Nanobody variants against a bacterial acylphosphatase

A lone tryptophan marks this site on bacterial acylphosphatase, sitting in a helix among leucines, glutamates, an alanine and a histidine. The binder was a 118-residue nanobody (VHH). All structures and binding effects below came from model predictions, so experiments might show something different.

Target sequence: MARKRVVTRVEGMVQGVYFRDYAQKEARGLDLSGWVRNRPDGTVEVVLEGEAEKVELMLAWLHTGSPQAEVKEVQVTEEQPLGDKTAFAIRYN

Starting nanobody: QVQLQESGGGLVQPGGSLRLSCAASGFTESDLVMSWVRQAPGEGREWVSSIFVDSGISYYADSVKGRFTIARDNVKNTLYLLMDSLKSDDTAVYYCARRDLKSYKMSWGQGTQVTVSS

Modelled complex:
Amino acid sequence: MARKRVVTRVEGMVQGVYFRDYAQKEARGLDLSGWVRNRPDGTVEVVLEGEAEKVELMLAWLHTGSPQAEVKEVQVTEEQPLGDKTAFAIRYN
Amino acid sequence: QVQLQESGGGLVQPGGSLRLSCAASGFTESDLVMSWVRQAPGEGREWVSSIFVDSGISYYADSVKGRFTIARDNVKNTLYLLMDSLKSDDTAVYYCARRDLKSYKMSWGQGTQVTVSS
């Protein structure tokens, strides 16, 4: 089971639509580590680490987002896994 | 370039069944994940199901578990969604999607309309 880590930026109408709450639920249901946070430029940053197939499922979800979100683009940068085993969390900084 | 074309939508009564198809055209590379995504009137898009082409392993949204089946015919390069026990809440445009493993770019079909009404 290969591990994968990605850093993403979600663009669109993605803040103020409970995106972070839904992202946390989805990522935890997939046993992924990482975080979600709003960025000052209106985007949402999502960092994911875990089993490669589960990361890919979460990426598929990010293209739809929360029910009220309008996702226009998901930019993805792959990174070397850090061995992060912590629960996926919402960050505010 | 891969192009995706959905078909098989239509009008169906509650409790009915439909099979959606998504034909991929163009020069075929190894696909990692293919998906169905739907959009109901006035709502955002909702992920429905995905299949990993290499392993054949599939995943479903809670709202469709037990009623929908995703499948792929690798010979025809065609993705299917078998929809059973349809409900009015399943009314939506259904899109086929494919994510390029190397670039992470999404390819989307044009969508096919499914209407569940009595």

Numbering runs sequentially along each chain and follows no antibody scheme. Each design was built on and compared with the best one so far, which I call the template.

1. With F52L, the nanobody's engagement with the target likely intensified greatly. In CDR2, F52 had rested against target E53, E56 and L57, whereas leucine touched only E53. Elsewhere, binder V33 gained target E56 and A60, and binder Y59 traded target K54 for a hydrogen bond to E26, while framework V37 and R45 left target T64. The smaller side chain may have let the nanobody settle differently. This became the template.

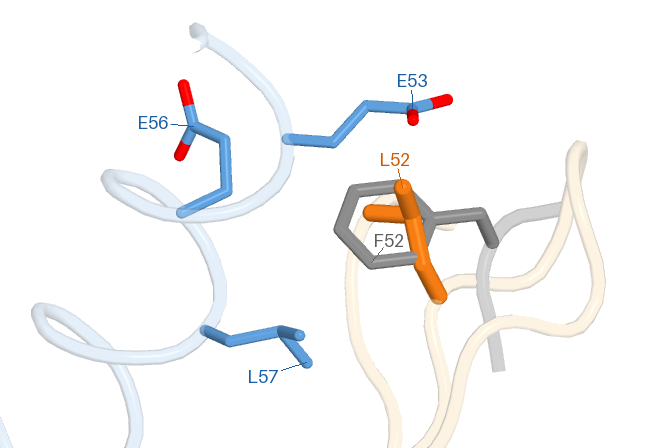
F52L, with the old side chain in gray, the new one in orange, and target E53, E56 and L57 in blue. Dashes in these pictures mark polar contacts in a single prediction; the text goes by what most predictions agree on, which may be fewer bonds.

2. Probably, L32R left the nanobody binding the target just as tightly. Neither leucine nor arginine made a lasting target contact from this CDR1 position, so the added positive charge apparently found no partner, even on a site rich in glutamates. The change was not kept.

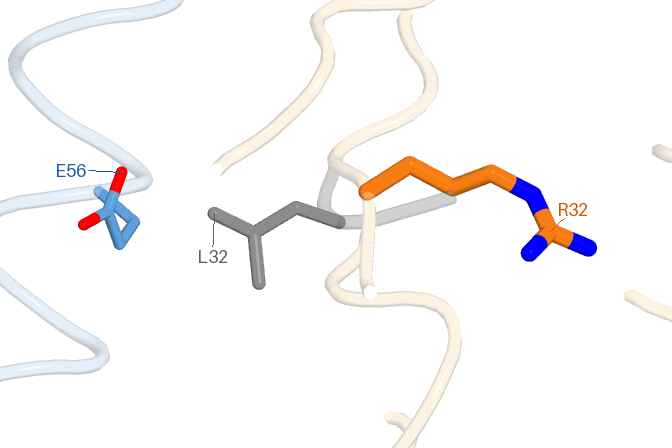
L32R, shown with target E56.

3. Predicted affinity following L52H and R99K fell far below the template's. L52 had touched target E53, and R99 in CDR3 had formed a salt bridge with target E56 while lying against L59 and A60. The variant could not be placed reliably on the target, so there were no new contacts to interpret, and neither change could be blamed alone. Both were dropped.

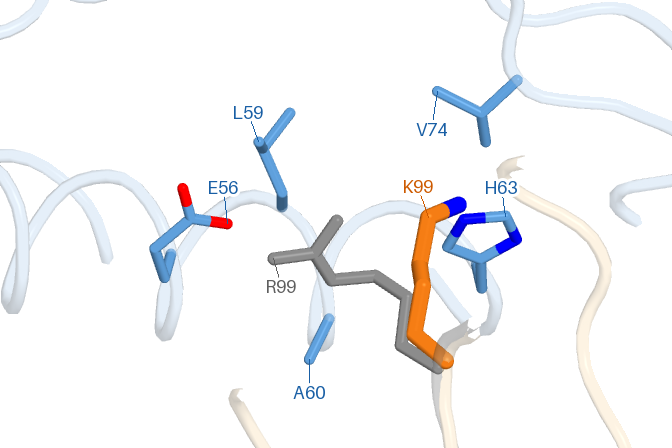
R99K, with the variant laid onto the template's pose, beside target E56, L59, A60, H63 and V74.

4. The L52R variant's engagement with the target likely faded sharply. Leucine's neighbor had been target E53, so arginine might have seemed a natural salt-bridge partner, yet no dependable binding arrangement emerged. Perhaps a long, charged side chain fitted this spot less well than a compact, nonpolar one. The template kept L52.

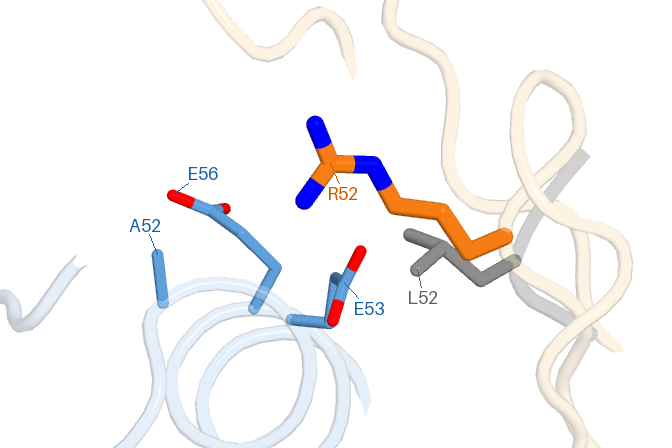
L52R, shown with target A52, E53 and E56.

5. Together, I57H and M106R probably left the nanobody binding much less tightly. In CDR2, I57 had only grazed target E53 and L57, and histidine held no stable contact. In CDR3, arginine lay against target H63 as methionine had. Binder Y59 gained target L57, but binder V33 lost target A60 and binder R99 lost target L59. Added polarity may have unsettled the interface, though the two effects were not separated. Neither change was kept.

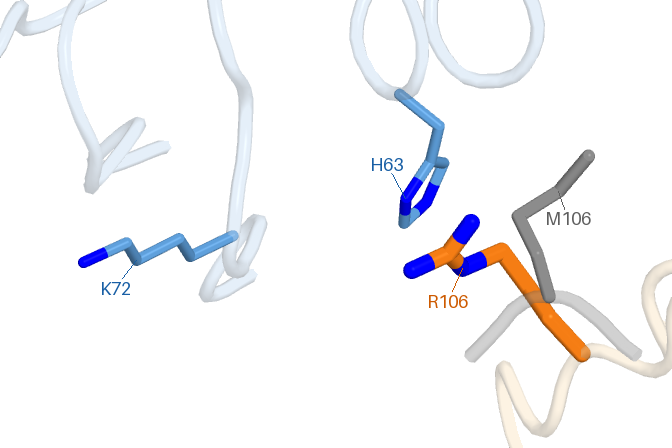
M106R, shown with target H63 and K72.

6. Modelled affinity following Y104W decreased steeply relative to the template. This CDR3 tyrosine had hydrogen-bonded to target K4 and E78, rested on L59 and V76, and made a backbone hydrogen bond to H63. Tryptophan preserved the nonpolar contacts but lost all three bonds, which suggested that tyrosine's hydroxyl and fit both mattered. A new bond from framework R45 to the backbone of target V71 did not compensate, and Y104 stayed.

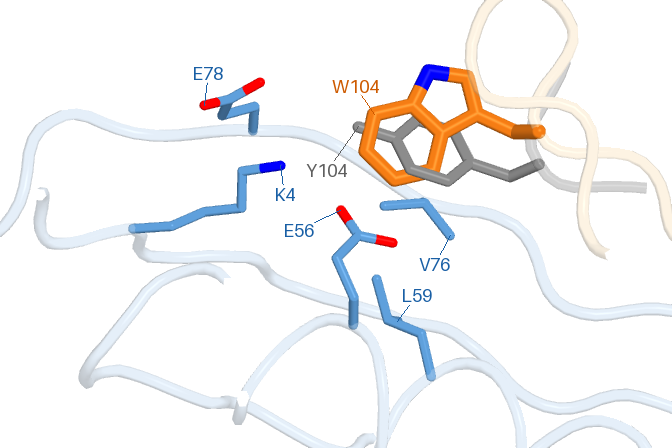
Y104W among target K4, E56, L59, V76 and E78.

7. The I51Y variant's engagement likely weakened. In CDR2, isoleucine had just brushed target L57, and tyrosine made no persistent contact. Binder V33 came away from target E56 and A60, although binder Y59 picked up target L57. The larger ring may have acted indirectly by shifting nearby loops. The template was unchanged.

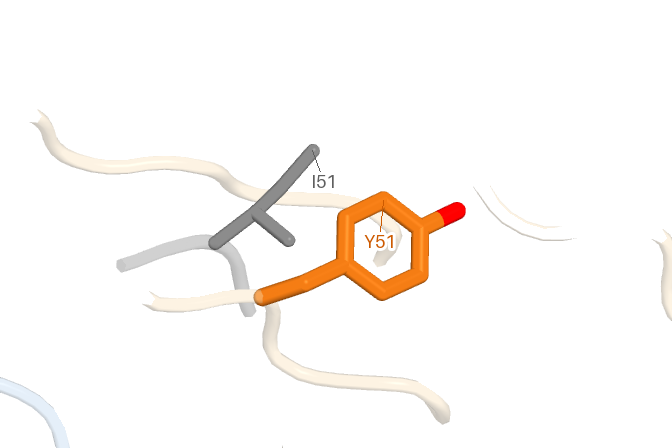
I51Y, with no target residue close enough to be drawn.

8. Probably, R99L with D100S left the nanobody binding far more tightly. Leucine gave up the salt bridge to target E56 but stayed against L59 and A60, while neighboring CDR3 position 100 had no regular contact before or after. Binder V33, M106 and W108 gained target L57, A60 and H63, respectively, and binder Y59 lost its bond to target E26. Leucine plausibly suited this nonpolar patch better, and removing both opposite charges preserved the loop's net charge, but the credit belonged to the pair. This became the template.

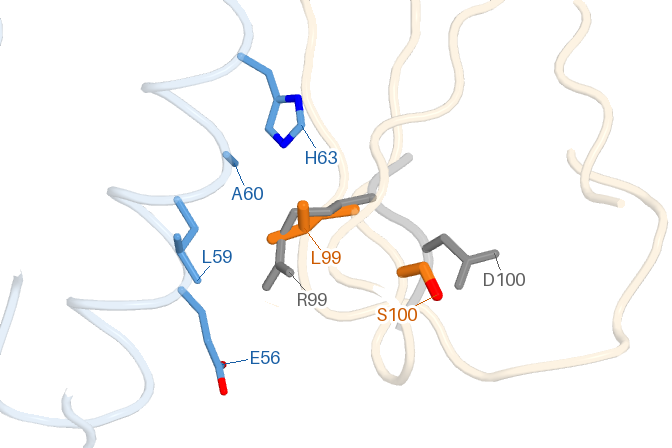
R99L and D100S, shown with target E56, L59, A60 and H63.

9. Expected affinity following V33Y and L52S dropped far below the new template's. In CDR1, V33 had touched target E56, L57 and A60. Tyrosine kept the first two and bonded to the backbone of target E53, while serine at 52 lost target L57 and only skimmed E53. Despite some gains elsewhere, the salt bridge from binder D62 to target K25 also disappeared. A large residue paired with a small one apparently could not replace two medium aliphatic ones, and neither was kept.

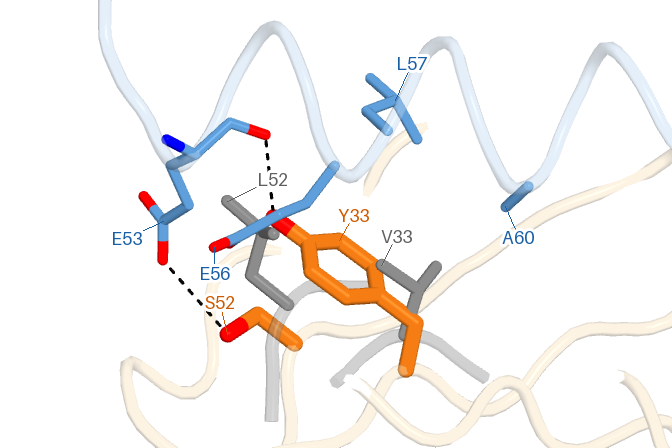
V33Y and L52S beside target E53, E56, L57 and A60.

10. The Y104P variant's engagement with the target likely faded. Of tyrosine's partners, proline retained only target V76, losing L59 and the hydrogen bonds to K4, E78 and H63. Proline has neither a hydroxyl nor a backbone NH, so this again pointed to the value of those bonds. New contacts from binder I57, L99 and L101 may have softened the loss, although others vanished. Tyrosine stayed.

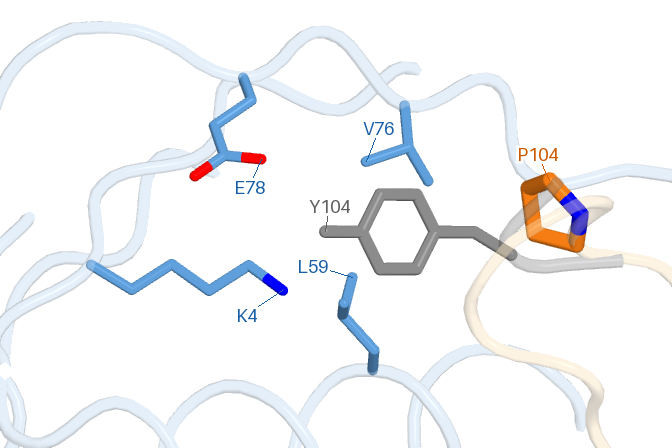
Y104P among target K4, L59, V76 and E78.

11. S50R with Y59K probably left the nanobody binding less tightly. In CDR2, S50 had scarcely reached target L57. Arginine bonded to that residue's backbone, formed a salt bridge with target E26 and lay against A60 and W61. Lysine at 59 kept target L30 but lost L57, and binder Y104 lost its bond to target K4. The cost of partly burying a charge or removing the tyrosine ring may have outweighed the new contacts. The pair was dropped.

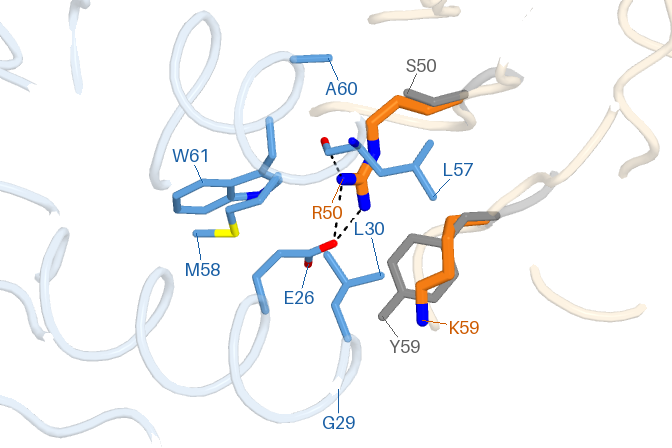
S50R and Y59K, shown with target residues including E26, L30, L57, A60 and W61.

12. Computed affinity following S35L and L52W decreased against the template. CDR1 position 35 only grazed target A60 with either side chain. Tryptophan at 52 kept target E53 and L57 and added E56, including a hydrogen bond. However, binder V33 lost target E56 and L57, and framework V37 and R45 returned to target T64. That echoed the starting design with F52, hinting that a bulky ring here shifted the nanobody, though S35L may have contributed. Neither change was retained.

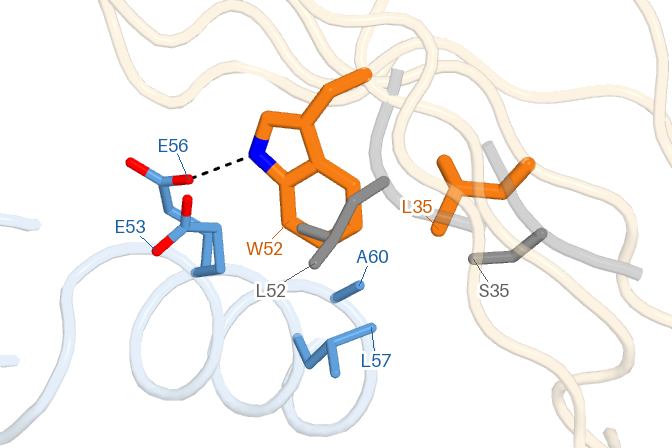
L52W and S35L beside target E53, E56, L57 and A60.

13. The M106F variant's engagement likely remained steady. Phenylalanine covered target A60 and H63 just as methionine had, so there seemed to be room for a ring. Binder V33 lost target L57 and binder Y104 lost its backbone bond to target H63, without evident net cost. The template kept M106.

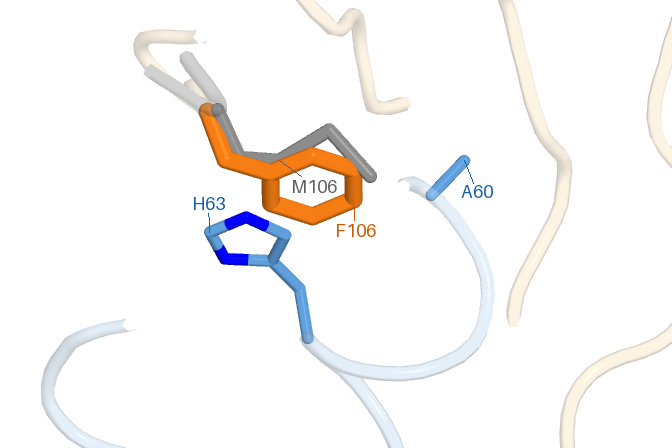
M106F, shown with target A60 and H63.

14. Probably, E29F left the nanobody binding more tightly. This CDR1 position had no sustained target contact in either form, so direct contacts did not explain the gain. Binder I57 and L101 gained target E53 and E56, respectively, and binder Y59 regained its bond to target E26, while binder L32, V33 and Y104 each gave up a contact. A reshaped loop or less repulsion from the acidic site might have been responsible. This became the template.

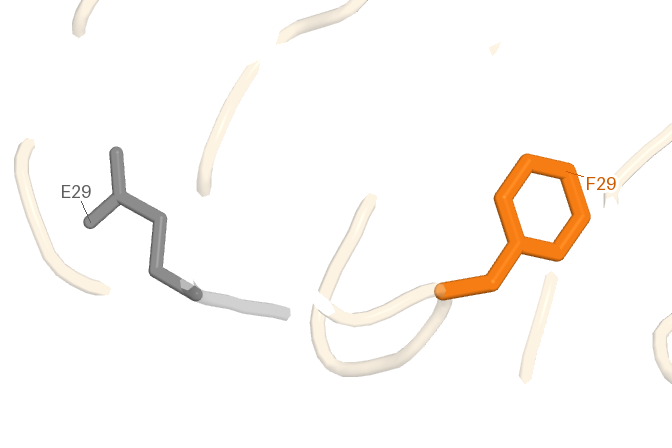
E29F, with the old binder laid onto the new pose and no target residue close enough to be drawn.

15. Predicted affinity following S55H was maintained at the template's level. In CDR2, serine had hydrogen-bonded to target E53, and histidine leaned against the same glutamate instead. The exchange looked about even, as it can be when water competes for a hydrogen bond. S55 stayed.

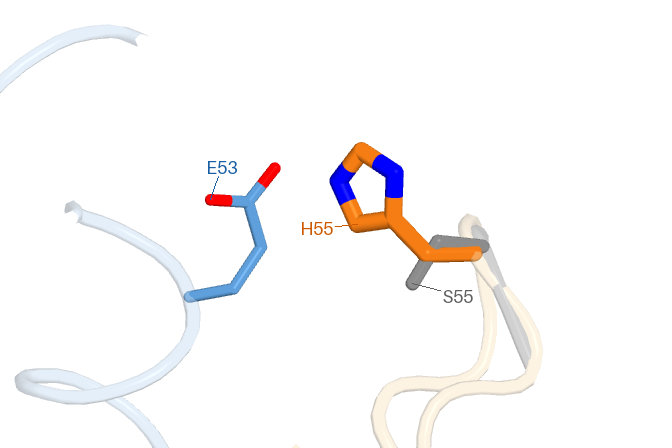
S55H beside target E53.

16. With V33L and Y59G, engagement with the target likely diminished. Leucine at 33 kept target E56 and A60 and added L57. Glycine at 59 lost tyrosine's bond to target E26 and its contact with L30, leaving only a faint touch on L57. Binder L99 and M106 both came off target A60. Either crowding by leucine or the missing tyrosine could have explained the decline, and both changes were dropped.

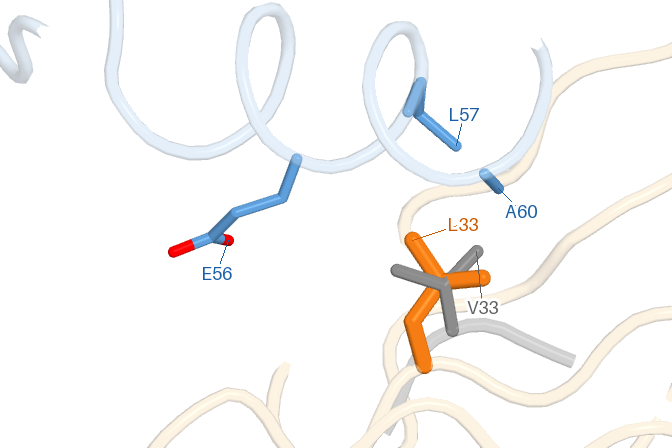
V33L, shown with target E56, L57 and A60.

17. M106Q probably left the nanobody binding about as tightly as before. Glutamine, polar but similar in length to methionine, stayed against target H63 and let go of A60, while binder L99 gained target H63. Reaching the alanine from position 106 therefore seemed dispensable. The template was unchanged.

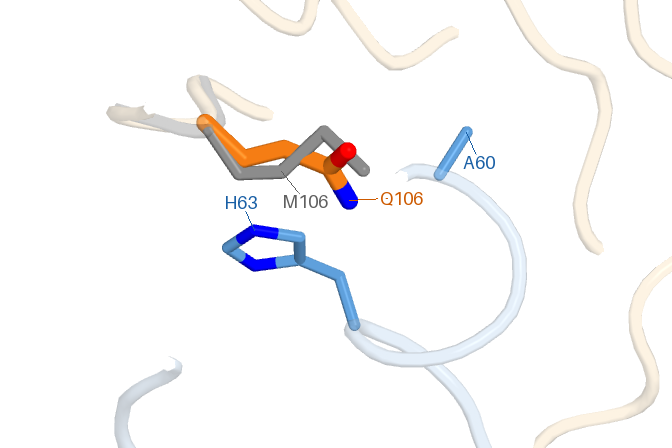
M106Q beside target A60 and H63.

18. The S55N variant's engagement likely held steady. Asparagine hydrogen-bonded to target E53 as serine had, consistent with an amide and a hydroxyl both being able to donate to a carboxylate. The change was not carried forward.

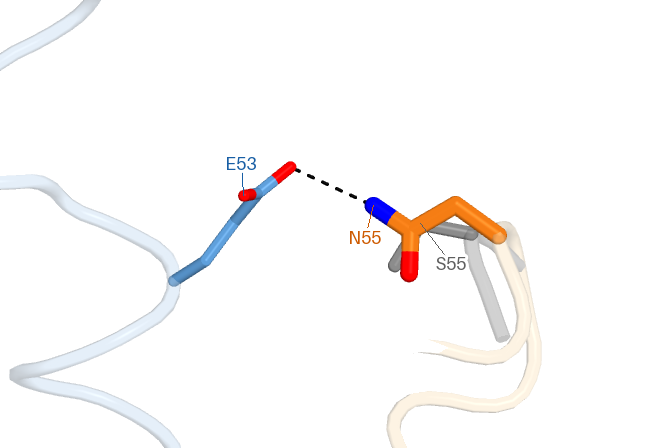
S55N, shown with target E53.

19. Probably, M106I left the nanobody binding just as tightly. The shorter, branched isoleucine kept target H63 and lost A60, as glutamine had. This position appeared to accept uncharged side chains of quite different shapes, and methionine stayed.

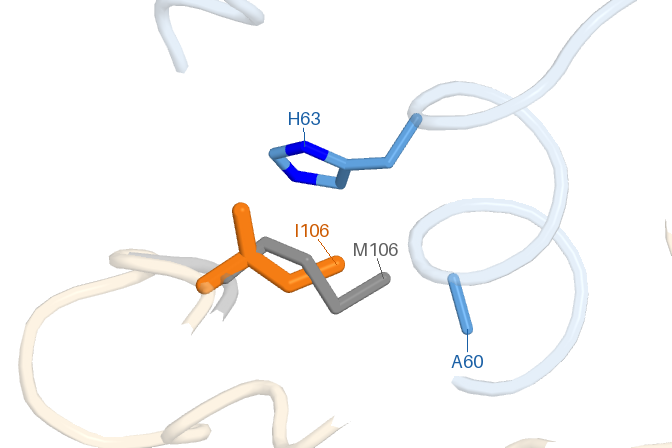
M106I, shown with target A60 and H63.

The best overall was design 14, which carried E29F, F52L, R99L and D100S. It was predicted to bind far better than the starting nanobody, with a confidently modelled interface.

Final sequence: QVQLQESGGGLVQPGGSLRLSCAASGFTFSDLVMSWVRQAPGEGREWVSSILVDSGISYYADSVKGRFTIARDNVKNTLYLLMDSLKSDDTAVYYCARLSLKSYKMSWGQGTQVTVSS

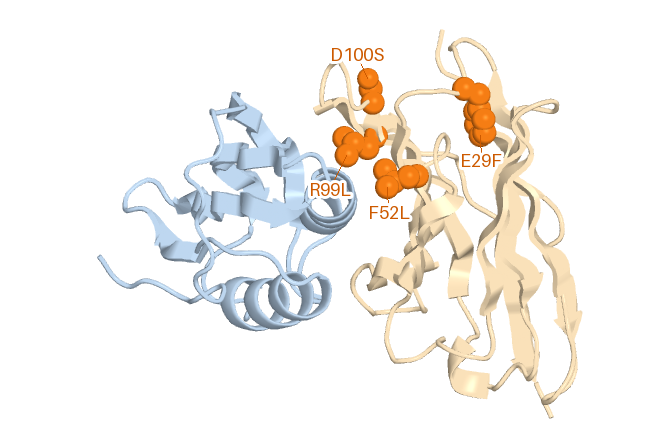
The whole final complex, with the target in pale blue, the binder in pale orange and the side chains that differ from the start as orange spheres.

The predictions favored a binder that covered the target helix from E53 to A60 with medium aliphatic side chains. Binder V33 met target E56 and A60, binder L52 met target E53 and L57, and binder L99, introduced alongside S100, met target L59 and A60. Binder I57 and L101 extended that cover, and framework W47 lay against target W61 and T64.

Around that patch, the favored design had well-placed polar groups. Binder Y104 bonded to target K4 and E78, binder Y59 bonded to target E26, and binder D62 paired with target K25. Of these, only Y104 was tested alone, and both replacements lowered predicted binding. Binder position 55 accepted serine, asparagine or histidine, and 106 accepted methionine, phenylalanine, glutamine or isoleucine. Phenylalanine was preferred to glutamate at 29, away from direct contact.

On the binder, the predictions argued against arginine or a bulky ring at 52 and tyrosine at 51. Larger residues at 33, loss of Y59, and arginine at 50 or 106 also looked unfavorable, though only in paired changes. Despite the target's many glutamates, no design that introduced an arginine or lysine improved predicted binding.